The target is KWG Leptospira, from Moraxella.

Target sequence, possibly one domain of the protein: MKIRISLNGEWRQLKKDGKYGVINKTGKVLIPFEYDSYLFPIAKGIFMIEVNGKYGAISDDGRVLIPIQYDFISEFYHDVAKVELNGETFYIDKQGNRLP

Starting nanobody, numbered sequentially rather than by an antibody scheme: QVQLQESGGGLVQPGGSLRLSCAASGRISNIYYMSWFRQAPGKEREFVAVAMKVEGSTFYADSVQGRFTVSRDDAKNTVYLQMNSLKPEDTAVYYCAIVAYGSDGRAKKYWGQGTQVTVSS

The two are predicted to dock like this:
Amino acid sequence: MKIRISLNGEWRQLKKDGKYGVINKTGKVLIPFEYDSYLFPIAKGIFMIEVNGKYGAISDDGRVLIPIQYDFISEFYHDVAKVELNGETFYIDKQGNRLP
Amino acid sequence: QVQLQESGGGLVQPGGSLRLSCAASGRISNIYYMSWFRQAPGKEREFVAVAMKVEGSTFYADSVQGRFTVSRDDAKNTVYLQMNSLKPEDTAVYYCAIVAYGSDGRAKKYWGQGTQVTVSS
């Protein structure tokens, strides 16, 4: 088991058994070690999550905001992110609702 | 196709500095994430830094926070990593990675071949 420690304020992003997660400085798991890639911030308090090449988003309180289903998810800009699913590109809000 | 070329690696004393560059070339329509990863001998590849397209935000692994600075020059499709106060623990092969749209209109992740950084007295 190999753990990489990433200190970014009050939390640390670690890798355990090939999966990424987040703990606070007392060792409490904030985001479970379930994700295949580093959790890139894509908005304030929102991280990109990835499993098996599919993408979603999770809040810094551990709640999944956007289910893992997209082939690509961009950063949010003006509360809108671009996503790709099965070759189709469209836009979603921070709650995962498809926008016109 | 997209090609990434890292440069700027080398041997440096503890406390020294290096600046890495990674230039992307080929058919690129848009570059979203420009990032650096590293892999030390016997260890898994780990995140170092990322320069985001939107708002110019940058993020760092805790082990390098305050010592490394990532930046990007979108006119040159190039990401840089300024590494200061280097430690032996920073010894690794450094890889750049980008997420960009290629000619097929799909976002893809691209990796460079890596550049060696060695911090030793």
């Amino acid at each position: 088991m190999k753990i990489r420690i990433s200190l970014n304020g009050e939390w640390r992003q670690l890798k355990k058994d090939g999966k990424y997660g987040v703990i606070n400085k007392t060792g409490k798991v904030l985001i479970p070690f379930e994700y295949d890639s580093y959790l890139f911030p894509i908005a304030k308090g929102i991280f990109m999550i990835e499993v098996n090449g599919k993408y979603g988003a999770i809040s810094d309180d551990g709640r999944v905001l956007i289910p893992i289903q997209y082939d690509f998810i961009s950063e949010f800009y003006h509360d809108v992110a671009k996503v790709e699913l099965n070759g189709e590109t469209f836009y979603i809000d921070k709650q995962g609702n498809r926008l016109p | 196709q997209v090609q990434l070329q890292e440069s700027g690696g080398g041997l440096v004393q503890p406390g020294g500095s290096l600046r890495l560059s990674c230039a992307a070339s080929g058919r690129i329509s848009n570059i979203y994430y420009m990032s650096w990863f590293r892999q030390a001998p016997g260890k898994e590849r780990e995140f170092v830094a990322v320069a985001m397209k939107v708002e110019g935000s940058t993020f760092y692994a805790d082990s390098v926070q305050g010592r490394f600075t990532v930046s990007r020059d979108d006119a040159k499709n190039t990401v840089y990593l300024q590494m200061n106060s280097l430690k032996p623990e920073d010894t690794a092969v450094y890889y750049c990675a980008i997420v960009a749209y290629g000619s097929d209109g799909r976002a893809k992740k691209y990796w460079g071949q890596g550049t060696q950084v060695t911090v030793s007295s």

All structures and changes in binding described here are computed predictions, unconfirmed by measurement.

## Mutant 1: S103A

S103A removes a hydroxyl from a binder CDR3 residue with no lasting target contact. In predicted binding, the mutant is on par with the starting design, which is retained. Alanine makes no steady contact either, which probably explains the indifference.

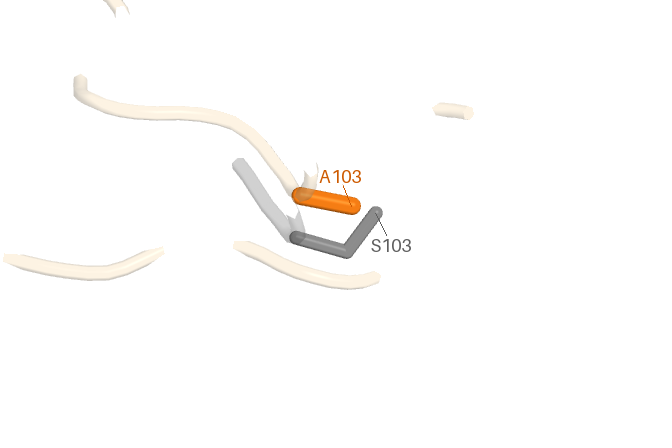
S103A, with the old side chain gray and the new one orange; target residues, blue in other close-ups, are too distant to be drawn. Each close-up shows one of several predicted models, with close polar atoms joined by dashes; the text follows the consensus of the predictions, so the two can differ.

## Mutant 2: A107I

A107I enlarges a CDR3 side chain resting on target F72. The modelled binder appears to bind about as tightly, and the mutation is set aside. Isoleucine keeps that contact while binder Y101 loses it, and binder D62 gains a salt bridge to target R4. These changes may cancel.

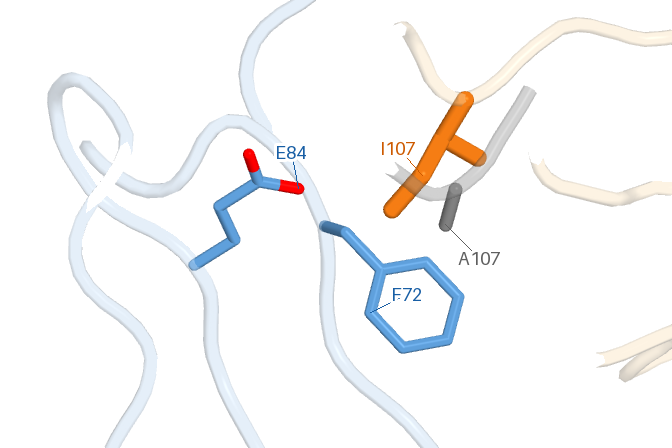
A107I with target F72 and E84.

## Mutant 3: Y32A

Y32A removes a CDR1 ring that lies against target F72 and S74. The prediction, in short, is much worse binding. No reliable pose emerges, but the single mutation suggests that the tyrosine supplies packing that a methyl group cannot.

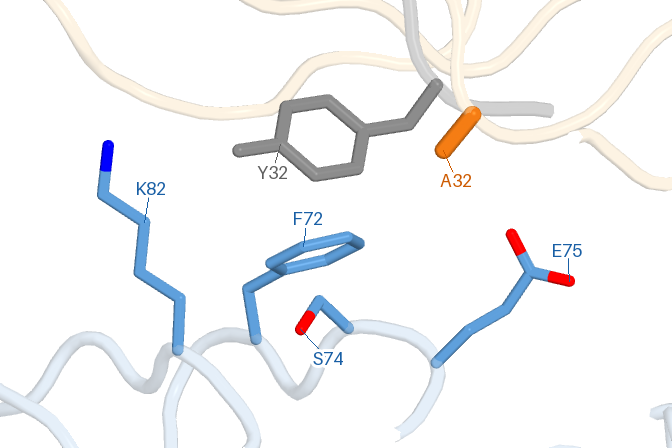
Y32A with target F72, S74, E75 and K82.

## Mutant 4: Y101W

Y101W enlarges a CDR3 ring that touches target F72. Predicted affinity hardly moves, so tyrosine stays. Tryptophan keeps the contact and also reaches target K82, E84 and T89. Covering these polar residues may cost as much in lost hydration as it returns in packing.

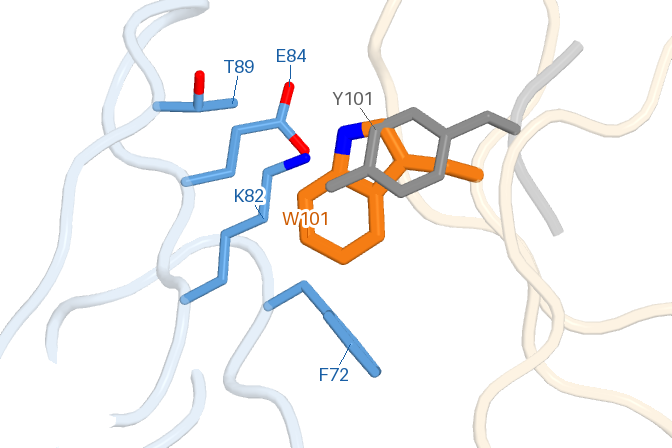
Y101W with target F72, K82, E84 and T89.

## Mutant 5: Y101R

Y101R replaces the same ring on target F72 with a positive side chain. This seems to leave computed affinity about where it was, and the mutation is not kept. The pose shifts, and arginine forms a salt bridge with target E84. Binder Y33 gains target F72, but binder Y32 leaves target S74 and binder E44 loses its salt bridge to target K15, suggesting an even trade.

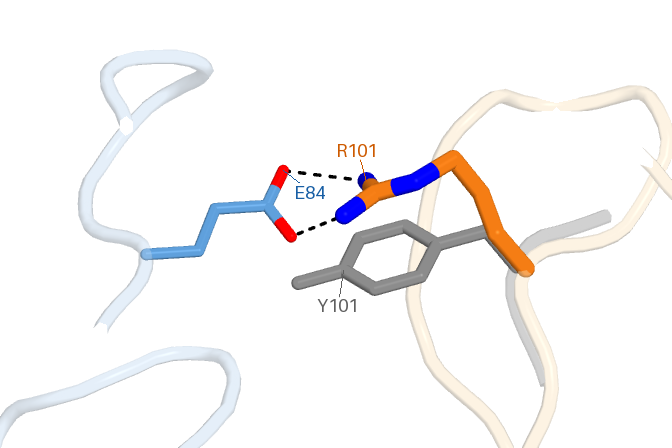
Y101R with target E84, the old binder laid onto the new pose.

## Mutant 6: Y33P, Y101I, A107P

Y33P replaces a CDR1 tyrosine that touches target F40, M48 and E75 and hydrogen-bonds to the target backbone at I73 and E75. Y101I and A107P alter two CDR3 contacts with target F72. The mutant is predicted to be inferior to the best design so far. Its pose is uncertain; lost hydrogen bonds or loops constrained by proline could be responsible.

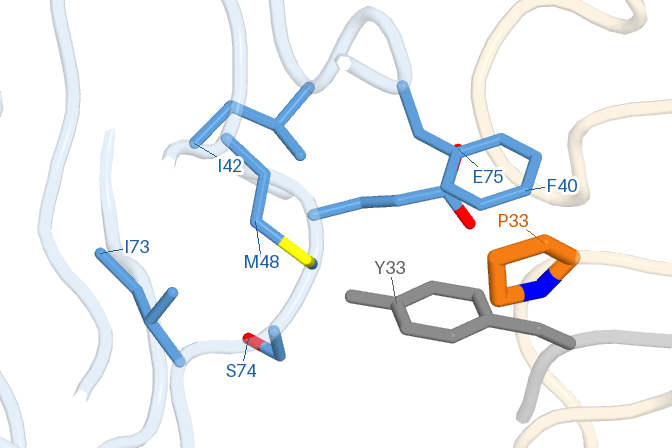
Y33P with target F40, M48, I73 and E75.

## Mutant 7: Y32L, F59W, Y101D

Y32L and Y101D remove two rings from target F72, the first also from target S74. F59W enlarges a CDR2 ring on target P41. The modelled binder appears to bind less tightly. It has no dependable pose, and although lost aromatic packing is plausible, no single mutation can be blamed.

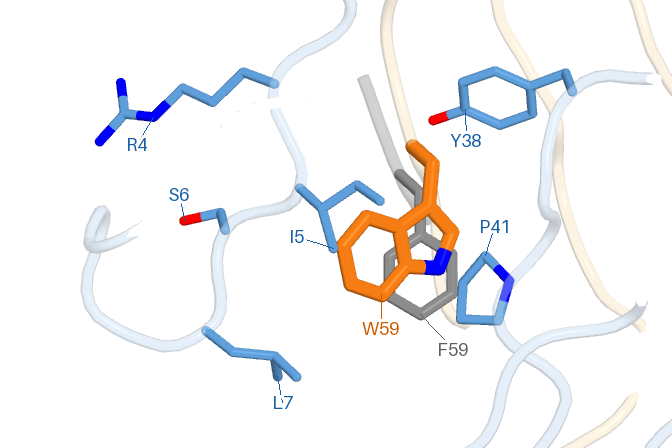
F59W with target L7, Y38 and P41 among its neighbours.

## Mutant 8: V54E, F59G, Y101W

V54E puts an acid where CDR2 touches target E75 and Y77, F59G removes the ring on target P41, and Y101W enlarges one on target F72. Worse binding is expected. The pose is unresolved, but Y101W is tolerated alone, which points toward repulsion from target E75 or the missing phenylalanine.

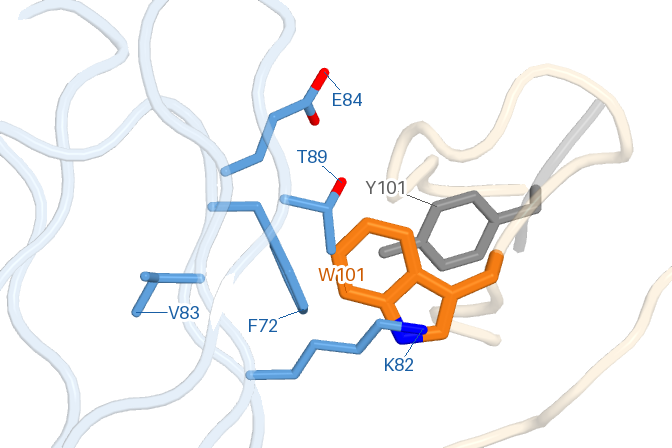
Y101W with target F72, K82, E84 and T89.

## Mutant 9: Y32W, Y33W, R106I

Y32W and Y33W enlarge the CDR1 rings on target F72 and F40, respectively, while R106I removes a CDR3 salt bridge to target E84. Predicted affinity moves downward. No trustworthy pose shows why, though two adjacent tryptophans may crowd the site.

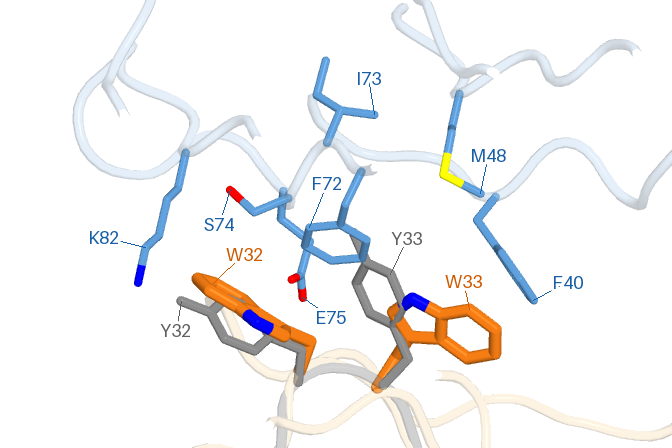
Y33W and Y32W with target F40, F72, S74 and E75.

## Mutant 10: M52F, K53W, R106F

M52F and K53W change CDR2 residues that meet target E75, through packing and a backbone hydrogen bond respectively. R106F removes the salt bridge to target E84. Introducing all three is predicted to lower binding sharply. The binder cannot be placed with confidence, so the contacts do not reveal which new ring is poorly tolerated.

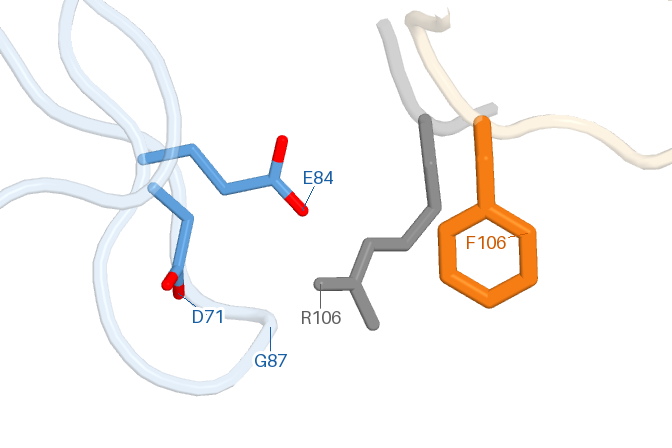
R106F with target D71, E84 and G87, the mutant laid onto the earlier design's pose.

## Mutant 11: Y33K, V99I, A107G

Y33K replaces the ring that touches target F40 and bonds to the target backbone. V99I and A107G reshape the CDR3 surface against target F72. Together they seem to leave computed affinity far lower. No clear pose forms; one possibility is that flexible, charged lysine cannot reproduce the fit of tyrosine.

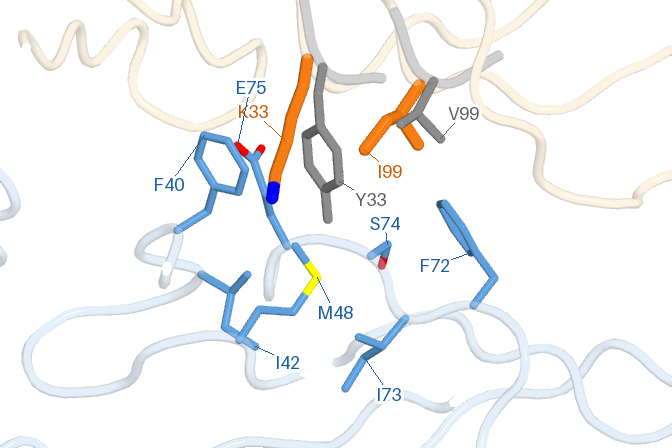
Y33K and V99I with target F40, M48, F72 and E75.

## Mutant 12: Y33F, V54D, F59W

Y33F removes the hydroxyl that bonds to the target backbone, V54D places an acid by target E75 and Y77, and F59W enlarges the ring on target P41. In predicted binding, the mutant is far inferior to the best design so far. With no reliable pose, lost hydrogen bonds, charge repulsion and crowding all remain possible causes.

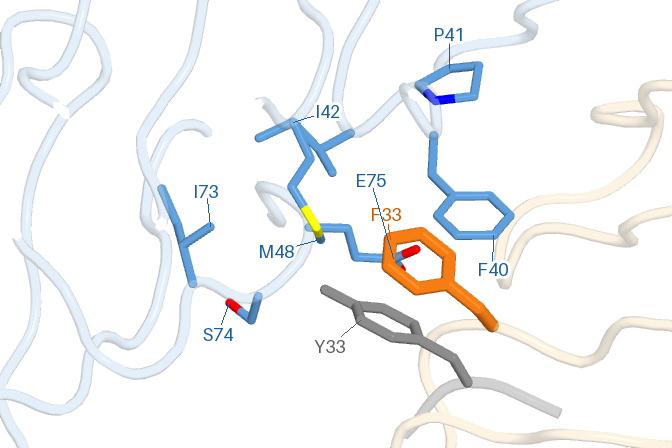
Y33F with target F40, M48, I73 and E75.

## Mutant 13: K53P

K53P changes a CDR2 residue whose backbone hydrogen-bonds to target E75. The modelled binder appears to hold the target less tightly. Its pose is uncertain, but proline lacks an amide hydrogen and restricts the backbone, either of which could disrupt this bond.

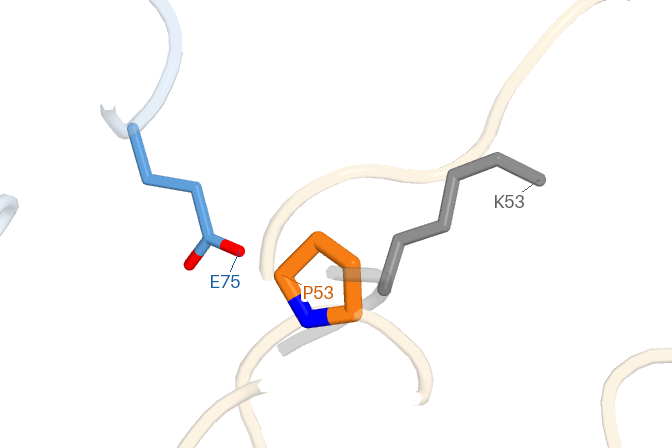
K53P with target E75.

## Mutant 14: Y33E, V54I, R106S

Y33E puts an acid in place of the ring on target F40, M48 and E75. V54I enlarges the side chain on target E75 and Y77, and R106S removes the salt bridge to target E84. The prediction is much worse binding. No dependable pose results, though a carboxylate seems ill suited to the hydrophobic, acidic surroundings of binder position 33.

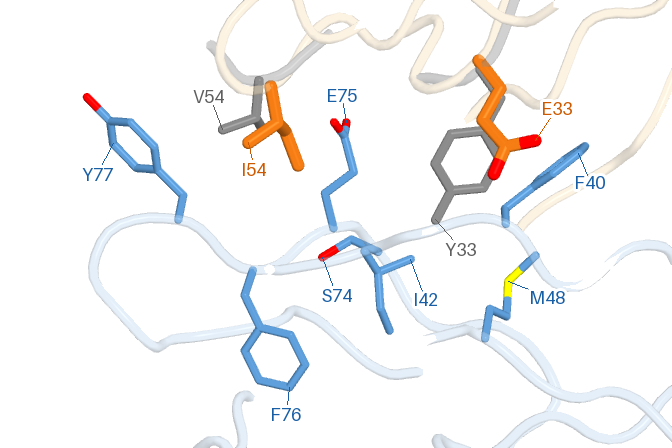
V54I and Y33E with target F40, M48, E75 and Y77, the mutant laid onto the earlier design's pose.

## Mutant 15: M52F, V54L, E55T

In CDR2, M52F changes a residue on target E75, V54L enlarges one on target E75 and Y77, and E55T replaces an acid with no steady contact. Predicted affinity moves upward, and this mutant replaces the starting nanobody as the best design so far.

Phenylalanine reaches target F40 and I42 as well as E75, leucine preserves the contacts of valine, and threonine adds packing and a backbone hydrogen bond to target E75. Binder Y33 loses its bond to target I73, and binder Y101 leaves target F72. Broader hydrophobic packing and removal of a negative charge near target E75 may both help, but their shares cannot be separated.

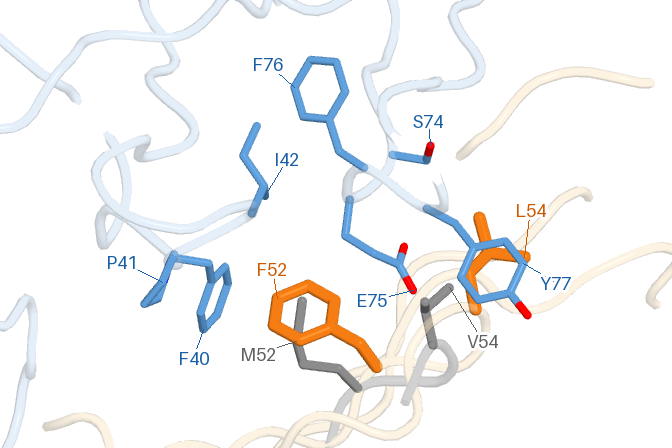
V54L and M52F with target F40, I42, E75 and Y77.

## Mutant 16: Y101D

Y101D replaces a CDR3 ring that now only grazes target K82 and E84. Introducing it is predicted to raise binding, and it is carried forward. Aspartate forms a salt bridge with target K82, which also gains a hydrogen bond with binder Y32. These bonds apparently outweigh the nearby like charge of target E84. Packing changes too: binder F59 and D62 gain target L7 and R4, while binder V50 and L54 lose packing against target F40 and E75, respectively.

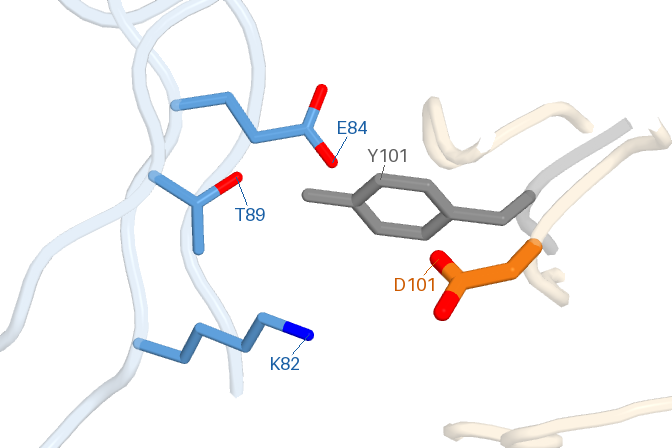
Y101D with target K82, E84 and T89.

## Mutant 17: K109R

K109R keeps the charge of a CDR3 residue with no lasting target contact. It seems to leave computed affinity lower, so lysine stays. Arginine merely brushes target Y55, and the contacts do not explain the loss.

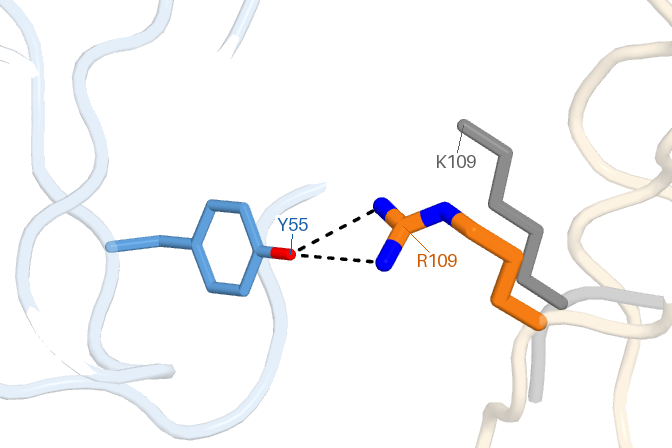
K109R with target Y55.

## Mutant 18: F52Y

F52Y adds a hydroxyl to the CDR2 ring now lying against target I42 and E75. The mutant is predicted to be inferior to the best design so far. Tyrosine hydrogen-bonds to the backbone of target P41 and still touches target E75, but leaves target I42. The new bond may not repay the lost hydrophobic contact and the cost of burying a hydroxyl.

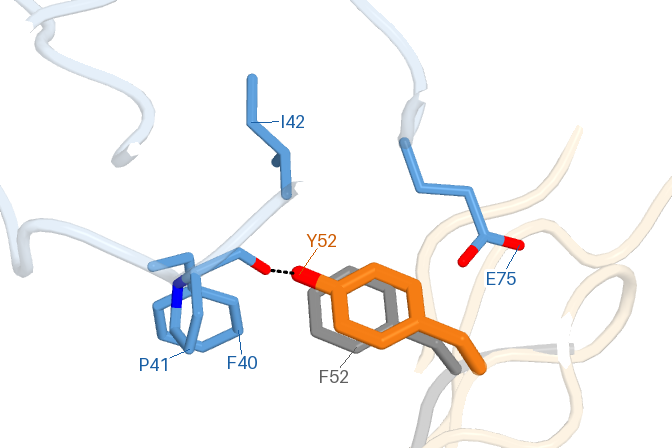
F52Y with target F40, P41, I42 and E75.

## Mutant 19: V99N, R106F, K108R

In CDR3, V99N makes a contact with target F72 polar, R106F replaces an arginine that now only skims target D71 and E84, and K108R changes a residue without steady contacts. The modelled binder appears to bind far more tightly, and all three mutations are kept.

Phenylalanine lies against target E84 and G87, asparagine scarcely reaches target F72, and binder R108 finds no steady partner. The pose shifts, with binder Y33 gaining target F72 and S74 and regaining its bond to target I73. The salt bridge to target K15 and packing against target L7 and R4 are lost. The new ring and reseated tyrosine may explain the gain, but no mutation is isolated, and R106F also occurs in mutant 10, where predicted binding is far weaker.

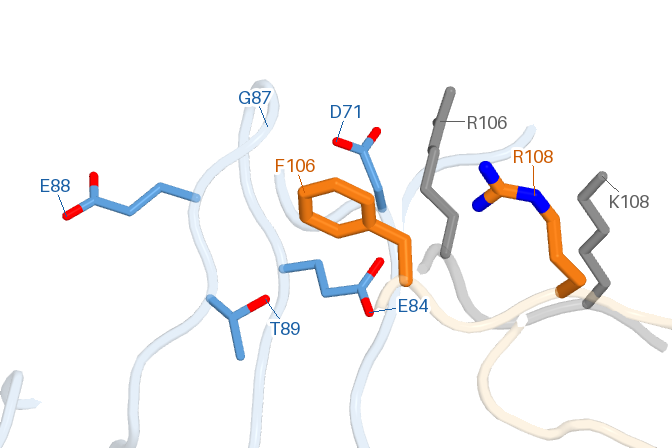
R106F and K108R with target D71, E84, G87 and T89.

## What the target favors

Mutant 19 is the best design overall, with far better predicted binding than the start and a confidently modelled interface. It carries M52F, V54L, E55T, V99N, Y101D, R106F and K108R.

Final sequence: QVQLQESGGGLVQPGGSLRLSCAASGRISNIYYMSWFRQAPGKEREFVAVAFKLTGSTFYADSVQGRFTVSRDDAKNTVYLQMNSLKPEDTAVYYCAINADGSDGFARKYWGQGTQVTVSS

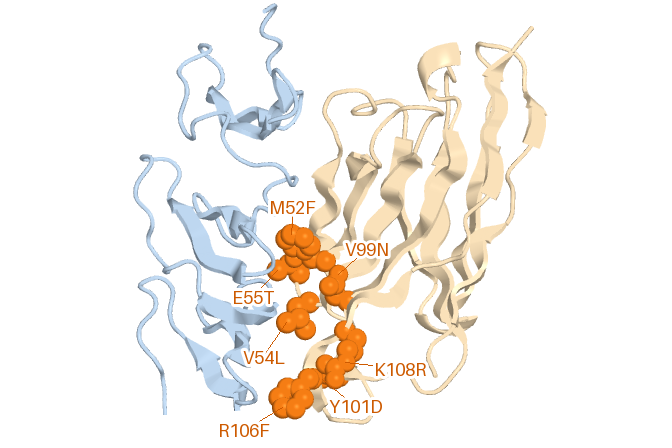
The final complex, with the target pale blue, the binder pale orange and side chains that differ from the start as orange spheres.

The predictions favor tyrosines at binder positions 32 and 33, whose rings together cover target F40, F72 and S74 while hydrogen bonds reach target K82 and the target backbone at I73 and E75. Binder F47, V50, F52 and F59 extend the hydrophobic cover over target Y38, F40, P41 and I42, with phenylalanine preferred to tyrosine at 52. The binder backbone at 53 to 55 holds target E75, and the favored loop has a hydrophobic side chain at 54 and a small, neutral, polar one at 55.

Binder acids at 101 and 62 pair with target K82 and R12. In the final context, a ring at binder position 106 fits against target E84 and G87, and alanine at 107 suffices against target F72.

The predictions discourage alanine at binder position 32, proline at 53 and arginine at 109. Replacing binder Y33 or F59, or placing an acid at 54, also looks unfavorable, though that evidence comes only from combined mutations. Extra contact alone does not ensure better predicted binding, particularly when it displaces existing packing.